# Tuning a minibinder against single-stranded DNA-binding protein

The target was a single-stranded DNA-binding protein from Eubacteriales, and the binder was a helical protein of 94 residues. Every structure and binding outcome here was computed, and nothing was measured.

Target sequence: MNTVNLIGRLTKDPDISFININGESKKIAKYVLAVDRMGSKEADFILCSVIDKGAEWIENNIKKASRIGIVGSIHTSTYEKNGVSVIKTEIKVKEQYFA

Starting binder: MTEEEVIRILEGYRDDERLSPASRRLVDLSLEEYEETGNYRYLFLAAQAAYAQGFAEAMQAFAQFARENGIKLSADDYIDADDVVEEKLKRIEA

Predicted starting complex, target first:
Amino acid sequence: MNTVNLIGRLTKDPDISFININGESKKIAKYVLAVDRMGSKEADFILCSVIDKGAEWIENNIKKASRIGIVGSIHTSTYEKNGVSVIKTEIKVKEQYFA
Amino acid sequence: MTEEEVIRILEGYRDDERLSPASRRLVDLSLEEYEETGNYRYLFLAAQAAYAQGFAEAMQAFAQFARENGIKLSADDYIDADDVVEEKLKRIEA
């Protein structure tokens, strides 16, 4: 099971673009969600992405500082910077709600 | 992680072709705003600009520096700093 539930605020207007999946162009919305830590002024900053209808909903309804709830799964990947492997952790979003 | 090390890492993004031109400009202006104000929220903003493009090491560097120096920044600190820098960016490109 790989499920995460978060409520937070977008740190910037979402990045709306297109990606190619299996030869098909799909709309993708990328955003960073600031999730407050209980009992602290600090927040966690979580990379999120959503495709297709979820991306359209974000594009049409959501901007910087919007508060939303999400359900999704944690995905990791790696890339190299100056010969060092860097792990990137992000949420592939399945459900989004006004919060 | 020292302040100088964080700044060096973030300055590398000013001309990193893997970032969009807009993100590179945001890094640049955020670092300039940090130099002018001394306010760590602009160093945070620079780190986030690269992080939003998928470069996790930018946020890791800032977060380690912030932790070691007792710097605590909120979502509002970021959002407010972004408002300042984005407004400057719009005026330059207008």

The starting design lay across the target's strands. On helix 3, binder Phe44 and Tyr51 packed on target Phe45, with Tyr51 also reaching Val32 and Leu47. On helix 4, binder Glu57 hydrogen-bonded to target Tyr79 and formed a salt bridge with Lys81. Acidic residues on helix 5 paired with target Arg9, Lys12 and Lys64.

Mutations always refer to the binder. Each design was built on, and compared with, the best one so far, called the working design.

## 1. R18Q/Y51M/E57V

Once R18Q/Y51M/E57V was introduced, the predicted interaction weakened sharply, and no reliable pose remained. Binder loop residue Arg18 had sat near the like charge of target Lys81. Any relief from removing it may have been outweighed by losing Tyr51's aromatic ring and Glu57's salt bridge.

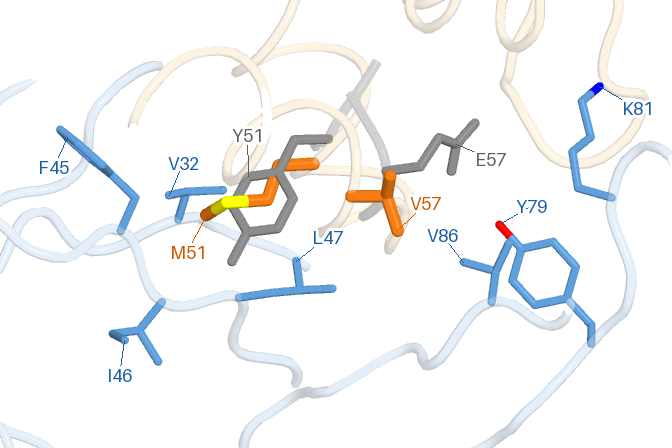
Y51M and E57V near target Val32, Phe45, Leu47, Tyr79 and Lys81, with old side chains gray, new ones orange and target residues blue. These views use one predicted model apiece and draw its polar contacts as dashes; only those that persist from model to model count as bonds in the text.

## 2. L26R/A56R/D82E

The model suggested that L26R/A56R/D82E left affinity far lower, with no dependable placement. Binder Ala56 had packed on target Lys88, and Leu26 had grazed Lys12, so both arginines plausibly brought repulsion. D82E also lengthened an acid that had bridged target Lys12 and Lys64.

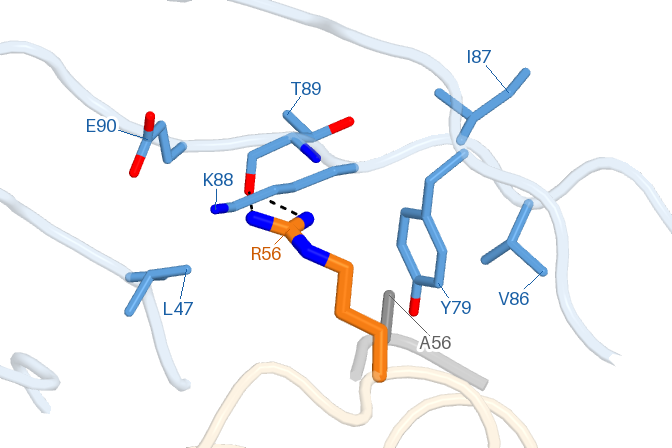
A56R beside target Leu47, Tyr79 and Lys88.

## 3. Y51W/G54I/A75K

With Y51W/G54I/A75K, the modeled complex seemed much more loosely bound, and its pose became uncertain. All three mutations added bulk, perhaps too much. Binder Tyr51 was already against the target, loop residue Gly54 skirted target Leu47 and Lys88, and Ala75 lay near target Arg9.

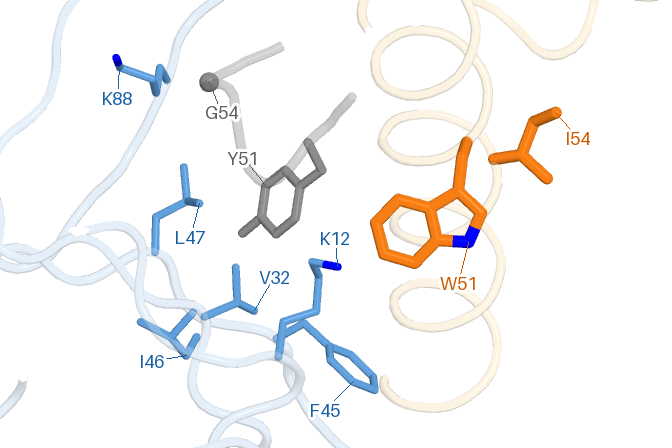
Y51W and G54I overlaid on the earlier pose, near target Val32, Phe45, Leu47 and Lys88.

## 4. L45I

L45I was predicted to be highly detrimental to binding, leaving no trustworthy pose. Binder Leu45, on helix 3, had made no steady contact with the target, so the contacts did not explain the loss.

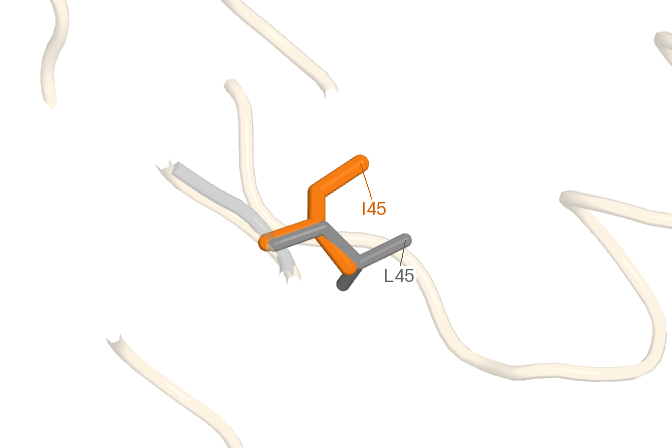
L45I overlaid on the earlier pose, with no target residue close enough to draw.

## 5. Y13L/F55Y/S74D

When Y13L/F55Y/S74D was modeled, the complex was strongly destabilized and could not be placed reliably. Binder Phe55 had packed on target Tyr79, while Tyr13 had brushed Lys81 and Ser74 had brushed Lys41 and Phe45. The new hydroxyl or charge may have fitted poorly beside those aromatic rings.

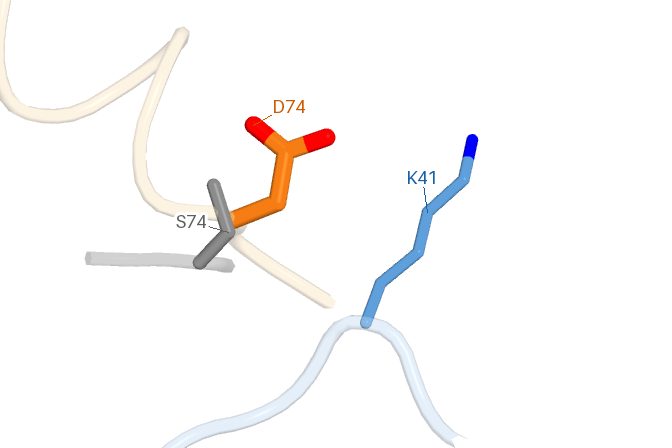
S74D overlaid on the earlier pose, near target Lys41.

## 6. E57P

With E57P, predicted binding weakened greatly, and no clear pose emerged. Proline could supply neither Glu57's salt bridge to target Lys81 nor its side-chain hydrogen bonding beside Tyr79. Its rigid ring may also have disturbed helix 4.

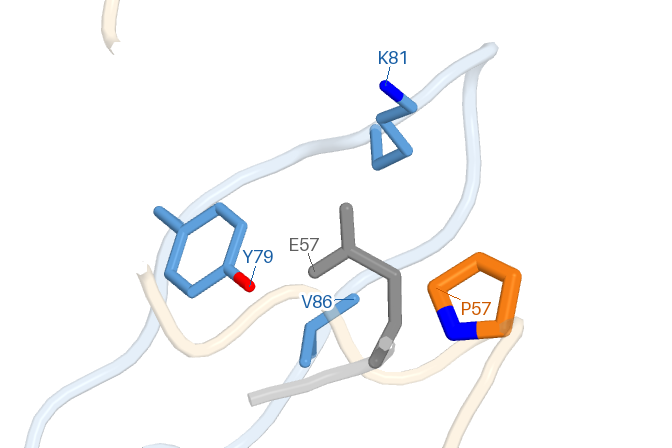
E57P overlaid on the earlier pose, near target Tyr79, Lys81 and Val86.

## 7. Y78M

Once Y78M was introduced, the predicted interaction strengthened. On helix 5, binder Tyr78 had packed only on target Thr11, whereas the flexible methionine also reached Phe45, probably a better fit in this setting. Binder Gln48 gained a hydrogen bond to target Thr11 and Lys72 a salt bridge to Glu42, although Tyr51 left Phe45. This became the working design.

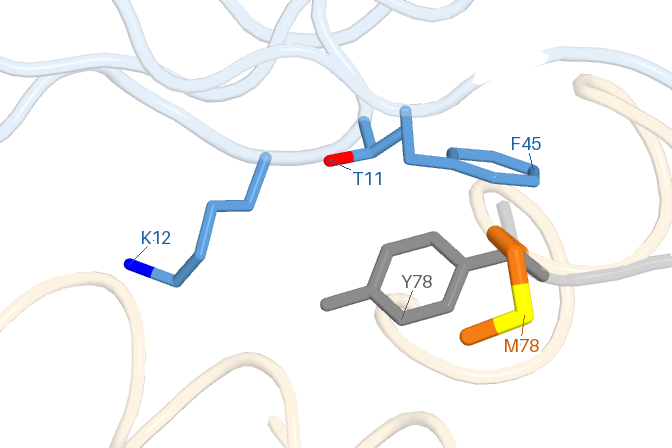
Y78M beside target Thr11, Lys12 and Phe45.

## 8. E57W/I79W/D83E

The model put affinity far lower after E57W/I79W/D83E and found no convincing pose. One tryptophan removed binder Glu57's salt bridge to target Lys81, and the other may have crowded Ile79's spot against target Thr11, Lys64 and Ala65. D83E lengthened the acid paired with Lys64.

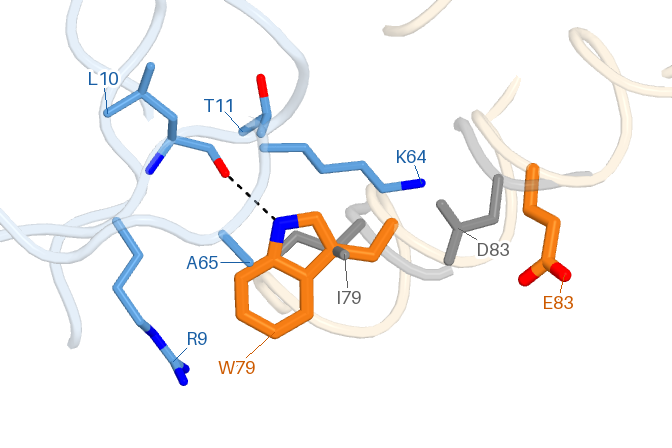
I79W and D83E near target Arg9, Thr11, Lys64 and Ala65.

## 9. A52E/Q53A/D82H

With A52E/Q53A/D82H, the modeled complex seemed much more tightly bound. Where binder Ala52 had made only glancing contacts, glutamate formed a salt bridge with target Lys12, packed on Leu47 and made a backbone hydrogen bond to Lys88. Ala53 gave up Gln53's hydrogen bond to target Asp15.

His82 traded a salt bridge with target Lys64 for packing on Thr11 and Lys12, while binder Glu86 took up Lys64. The charges may have been better matched overall, though no single mutation could be credited. All three were carried forward.

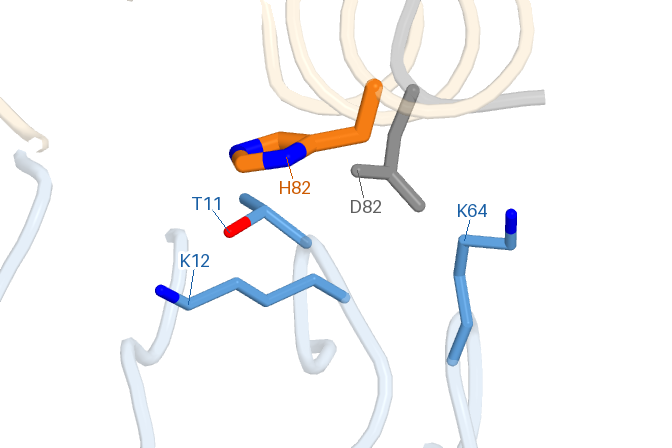
D82H beside target Thr11, Lys12 and Lys64.

## 10. M78Y

M78Y was likely very detrimental to binding, and the predicted pose became unreliable. Binder Met78 had packed on target Thr11 and Phe45. As in design 7, methionine seemed to suit this arrangement better than a rigid ring.

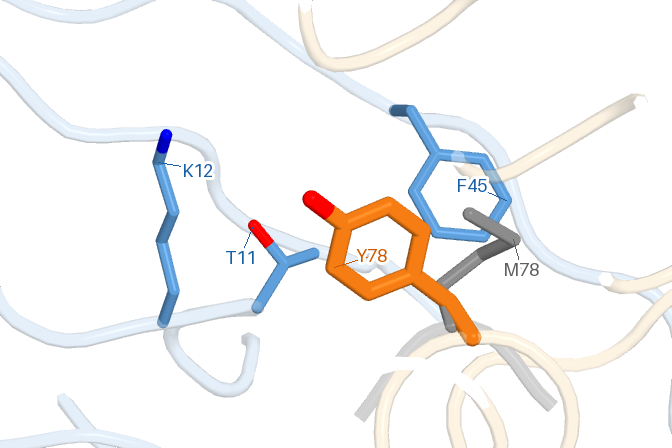
M78Y beside target Thr11, Lys12 and Phe45.

## 11. G54A/E57L

When G54A/E57L was modeled, the complex was badly destabilized, with no settled placement. Leucine could not maintain binder Glu57's salt bridge to target Lys81. Alanine may also have restricted the loop at Gly54, which lightly touched target Tyr79 and Lys88.

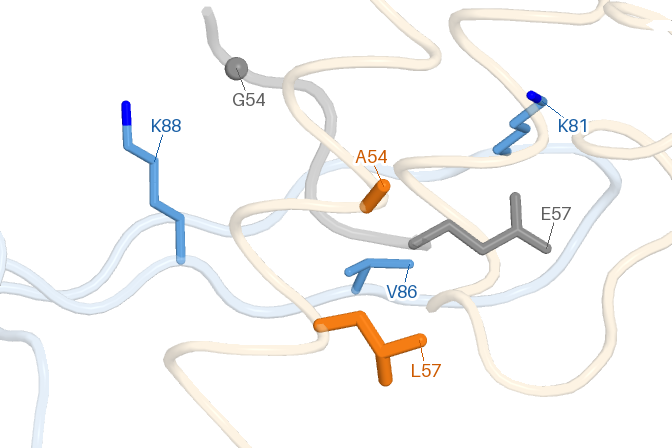
G54A and E57L overlaid on the earlier pose, near target Lys81, Val86 and Lys88.

## 12. Q48W

With Q48W, predicted binding weakened. Binder Gln48 had only grazed target Val32 and Leu47, and tryptophan packed on both, plus Phe45. However, binder Glu57 lost its salt bridge to target Lys81, Arg18 came near that lysine, and Leu73 left Phe45. Those costs apparently exceeded the local gain.

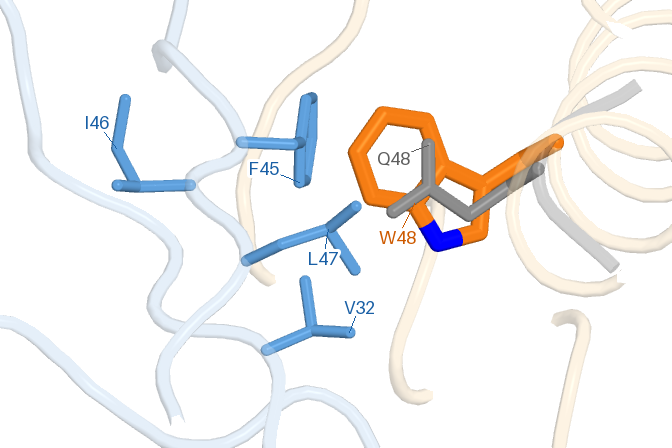
Q48W beside target Val32, Phe45 and Leu47.

## 13. L45I/Q48W/M78Y

Once L45I/Q48W/M78Y was introduced, the predicted interaction strengthened, although each mutation had fared worse alone. The pose shifted. Binder Trp48 now packed on target Thr11 and Phe45, Tyr78 kept methionine's contacts with the same pair, and Ile45 still had no steady partner.

At the N-terminal end, binder Met1, Glu5 and Arg8 gained contacts with target Val86, Val84 and Asn82, respectively. Binder Phe44 left target Phe45, and Tyr51 left Leu47 and Lys88. The new pose probably accommodated side chains that the old one could not. This became the working design.

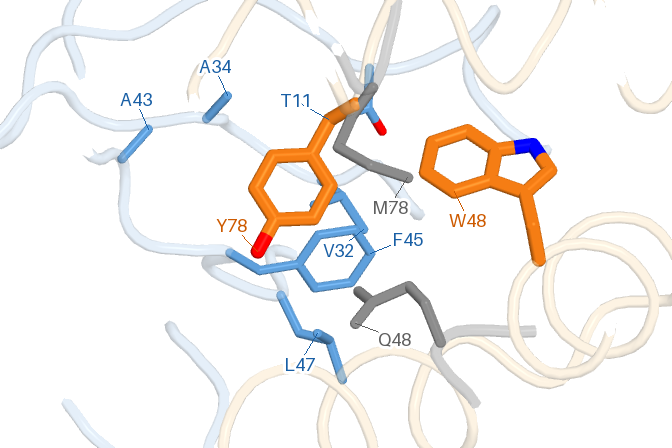
Q48W and M78Y near target Thr11, Val32, Phe45 and Leu47.

## 14. I7V/E52S

The model suggested that I7V/E52S left affinity higher than before. Binder position 7, on helix 1, made no steady target contact in either form. Glu52 had been packing on target Lys12, which serine only brushed. The contacts offered no clear reason for the gain, and both mutations were carried forward.

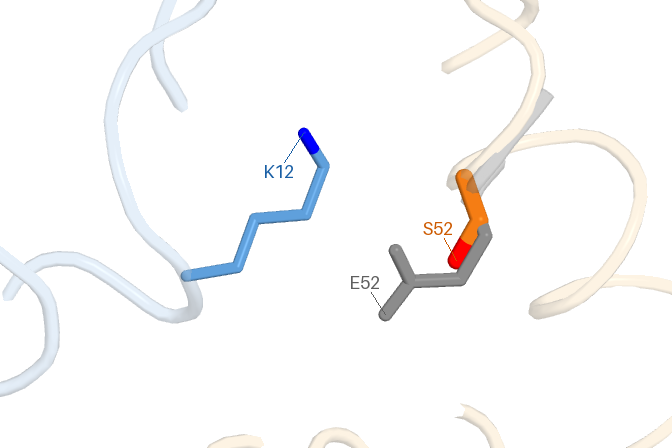
E52S beside target Lys12.

## 15. R8K/Q60N

With R8K/Q60N, the modeled complex seemed far looser. Binder Arg8 had packed on target Val84 and made a backbone hydrogen bond to Asn82. On helix 4, Gln60 had packed on target Leu47 and Thr89 and hydrogen-bonded to Thr89's backbone. Neither replacement held a steady contact, suggesting that reach and shape mattered even between similar residues.

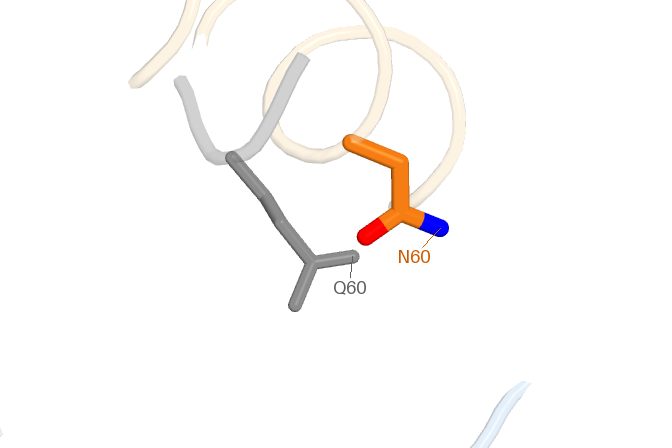
Q60N with the old binder overlaid on the new pose, and no target residue close enough to draw.

## 16. E36K/W48Q/S52A

E36K/W48Q/S52A was predicted to be strongly detrimental to binding. Binder position 36 stayed clear of the target. Gln48 still packed on target Thr11 and added a hydrogen bond, while Ala52 made only light contacts. But the pose shifted, regaining some starting contacts as binder Glu5 and Arg8 let go of target Val84. Losing that helix 1 grip may explain the drop.

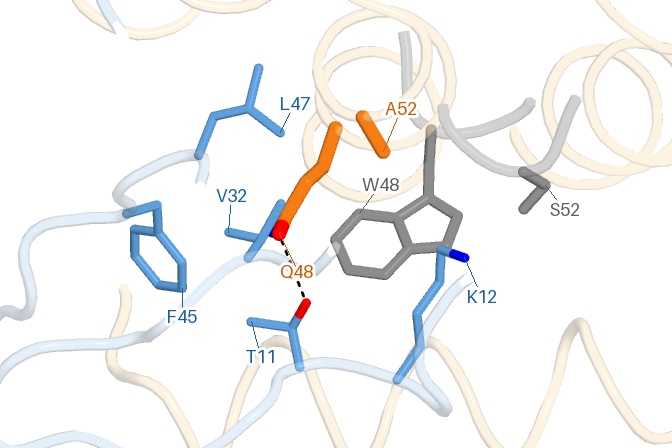
W48Q and S52A near target Thr11, Lys12, Val32, Phe45 and Leu47.

## 17. R18A/M59R/L73K

When R18A/M59R/L73K was modeled, the complex was severely destabilized and its pose was left in doubt. Binder Met59 had packed on target Phe45, and loop residue Leu73 had shared a backbone hydrogen bond with Ala43. Putting positive charges at these hydrophobic positions probably outweighed any benefit from removing Arg18 near target Lys81.

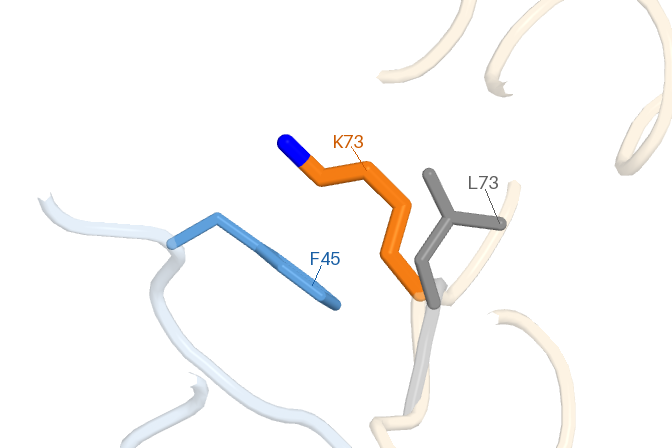
L73K near target Phe45.

## 18. E11M/Y51W/M59L

With E11M/Y51W/M59L, predicted binding weakened greatly. Binder Met11 grazed target Asn82 as glutamate had, and Leu59 kept methionine's contact with Phe45. Trp51 still packed on target Lys12, Val32 and Phe45, but replaced tyrosine's hydrogen bond to Thr11 with packing. Binder Glu57 also lost its backbone hydrogen bond to target Tyr79. Those polar losses may have contributed.

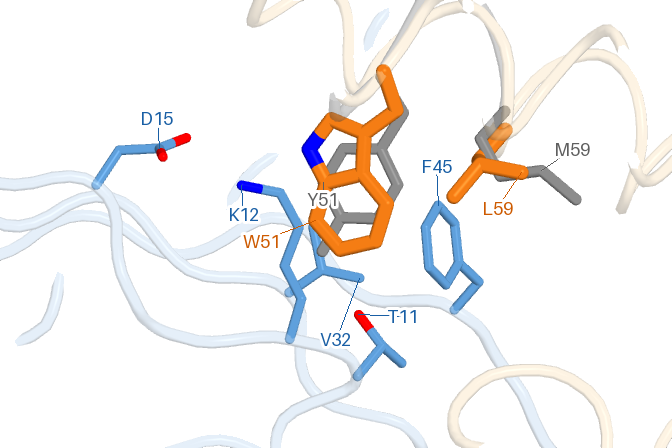
Y51W and M59L near target Thr11, Lys12, Val32 and Phe45.

## 19. R8L/Y13E/A63W

Once R8L/Y13E/A63W was introduced, the predicted interaction weakened sharply. Binder Leu8 kept arginine's contacts with target Asn82 and Val84, and Trp63 packed on Asp44 and Phe45, where alanine had barely reached Phe45. However, Glu13 lost tyrosine's packing on target Lys81, and binder Asp16 lost its salt bridge there, although Glu57 gained one. The rearrangement around this lysine may have cost more than the tryptophan added.

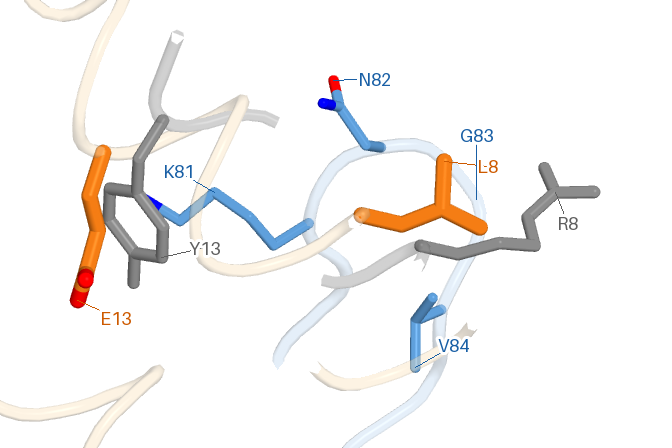
R8L and Y13E near target Lys81, Asn82 and Val84.

## What this target wants

The best overall was design 14, which differed from the start by I7V/L45I/Q48W/A52S/Q53A/D82H. It had a confidently modeled interface and far better predicted binding.

Final binder: MTEEEVVRILEGYRDDERLSPASRRLVDLSLEEYEETGNYRYLFIAAWAAYSAGFAEAMQAFAQFARENGIKLSADDYIDAHDVVEEKLKRIEA

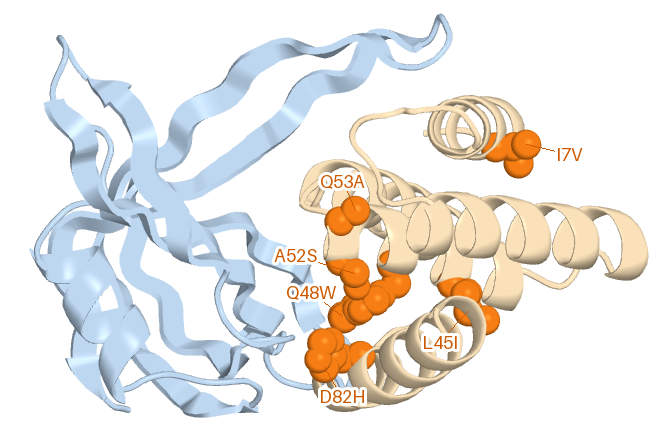
The final complex, with the target pale blue, the binder pale orange and side chains that differ from the start as orange spheres.

The predictions favored aromatic and hydrophobic packing around target Thr11, Val32 and Phe45, supplied by binder Trp48, Tyr51, Met59 and Tyr78. Tyr51 added a hydrogen bond to Thr11, and Gln60 had the reach to bond with target Thr89. Helix 1 provided a second grip, with binder Arg8 and Ile9 on target Val84 and Tyr13 on Lys81.

Around that core, the favored design matched charges: binder Asp16, Glu57, Asp76 and Asp83 met target Lys81, Lys88, Arg9 and Lys64, respectively, while binder Arg67 met target Glu42 and Asp44. His82 packed against target Lys12 and Lys64.

The predictions disfavored every design that replaced Glu57 or Tyr51, and those that shortened Gln60, enlarged Gly54 or added positive charge near target Phe45 or Lys88. Most of those changes came in groups, so their individual effects remained uncertain. They also favored judging binder positions 45, 48 and 78 together, since mutations that lost separately won in combination.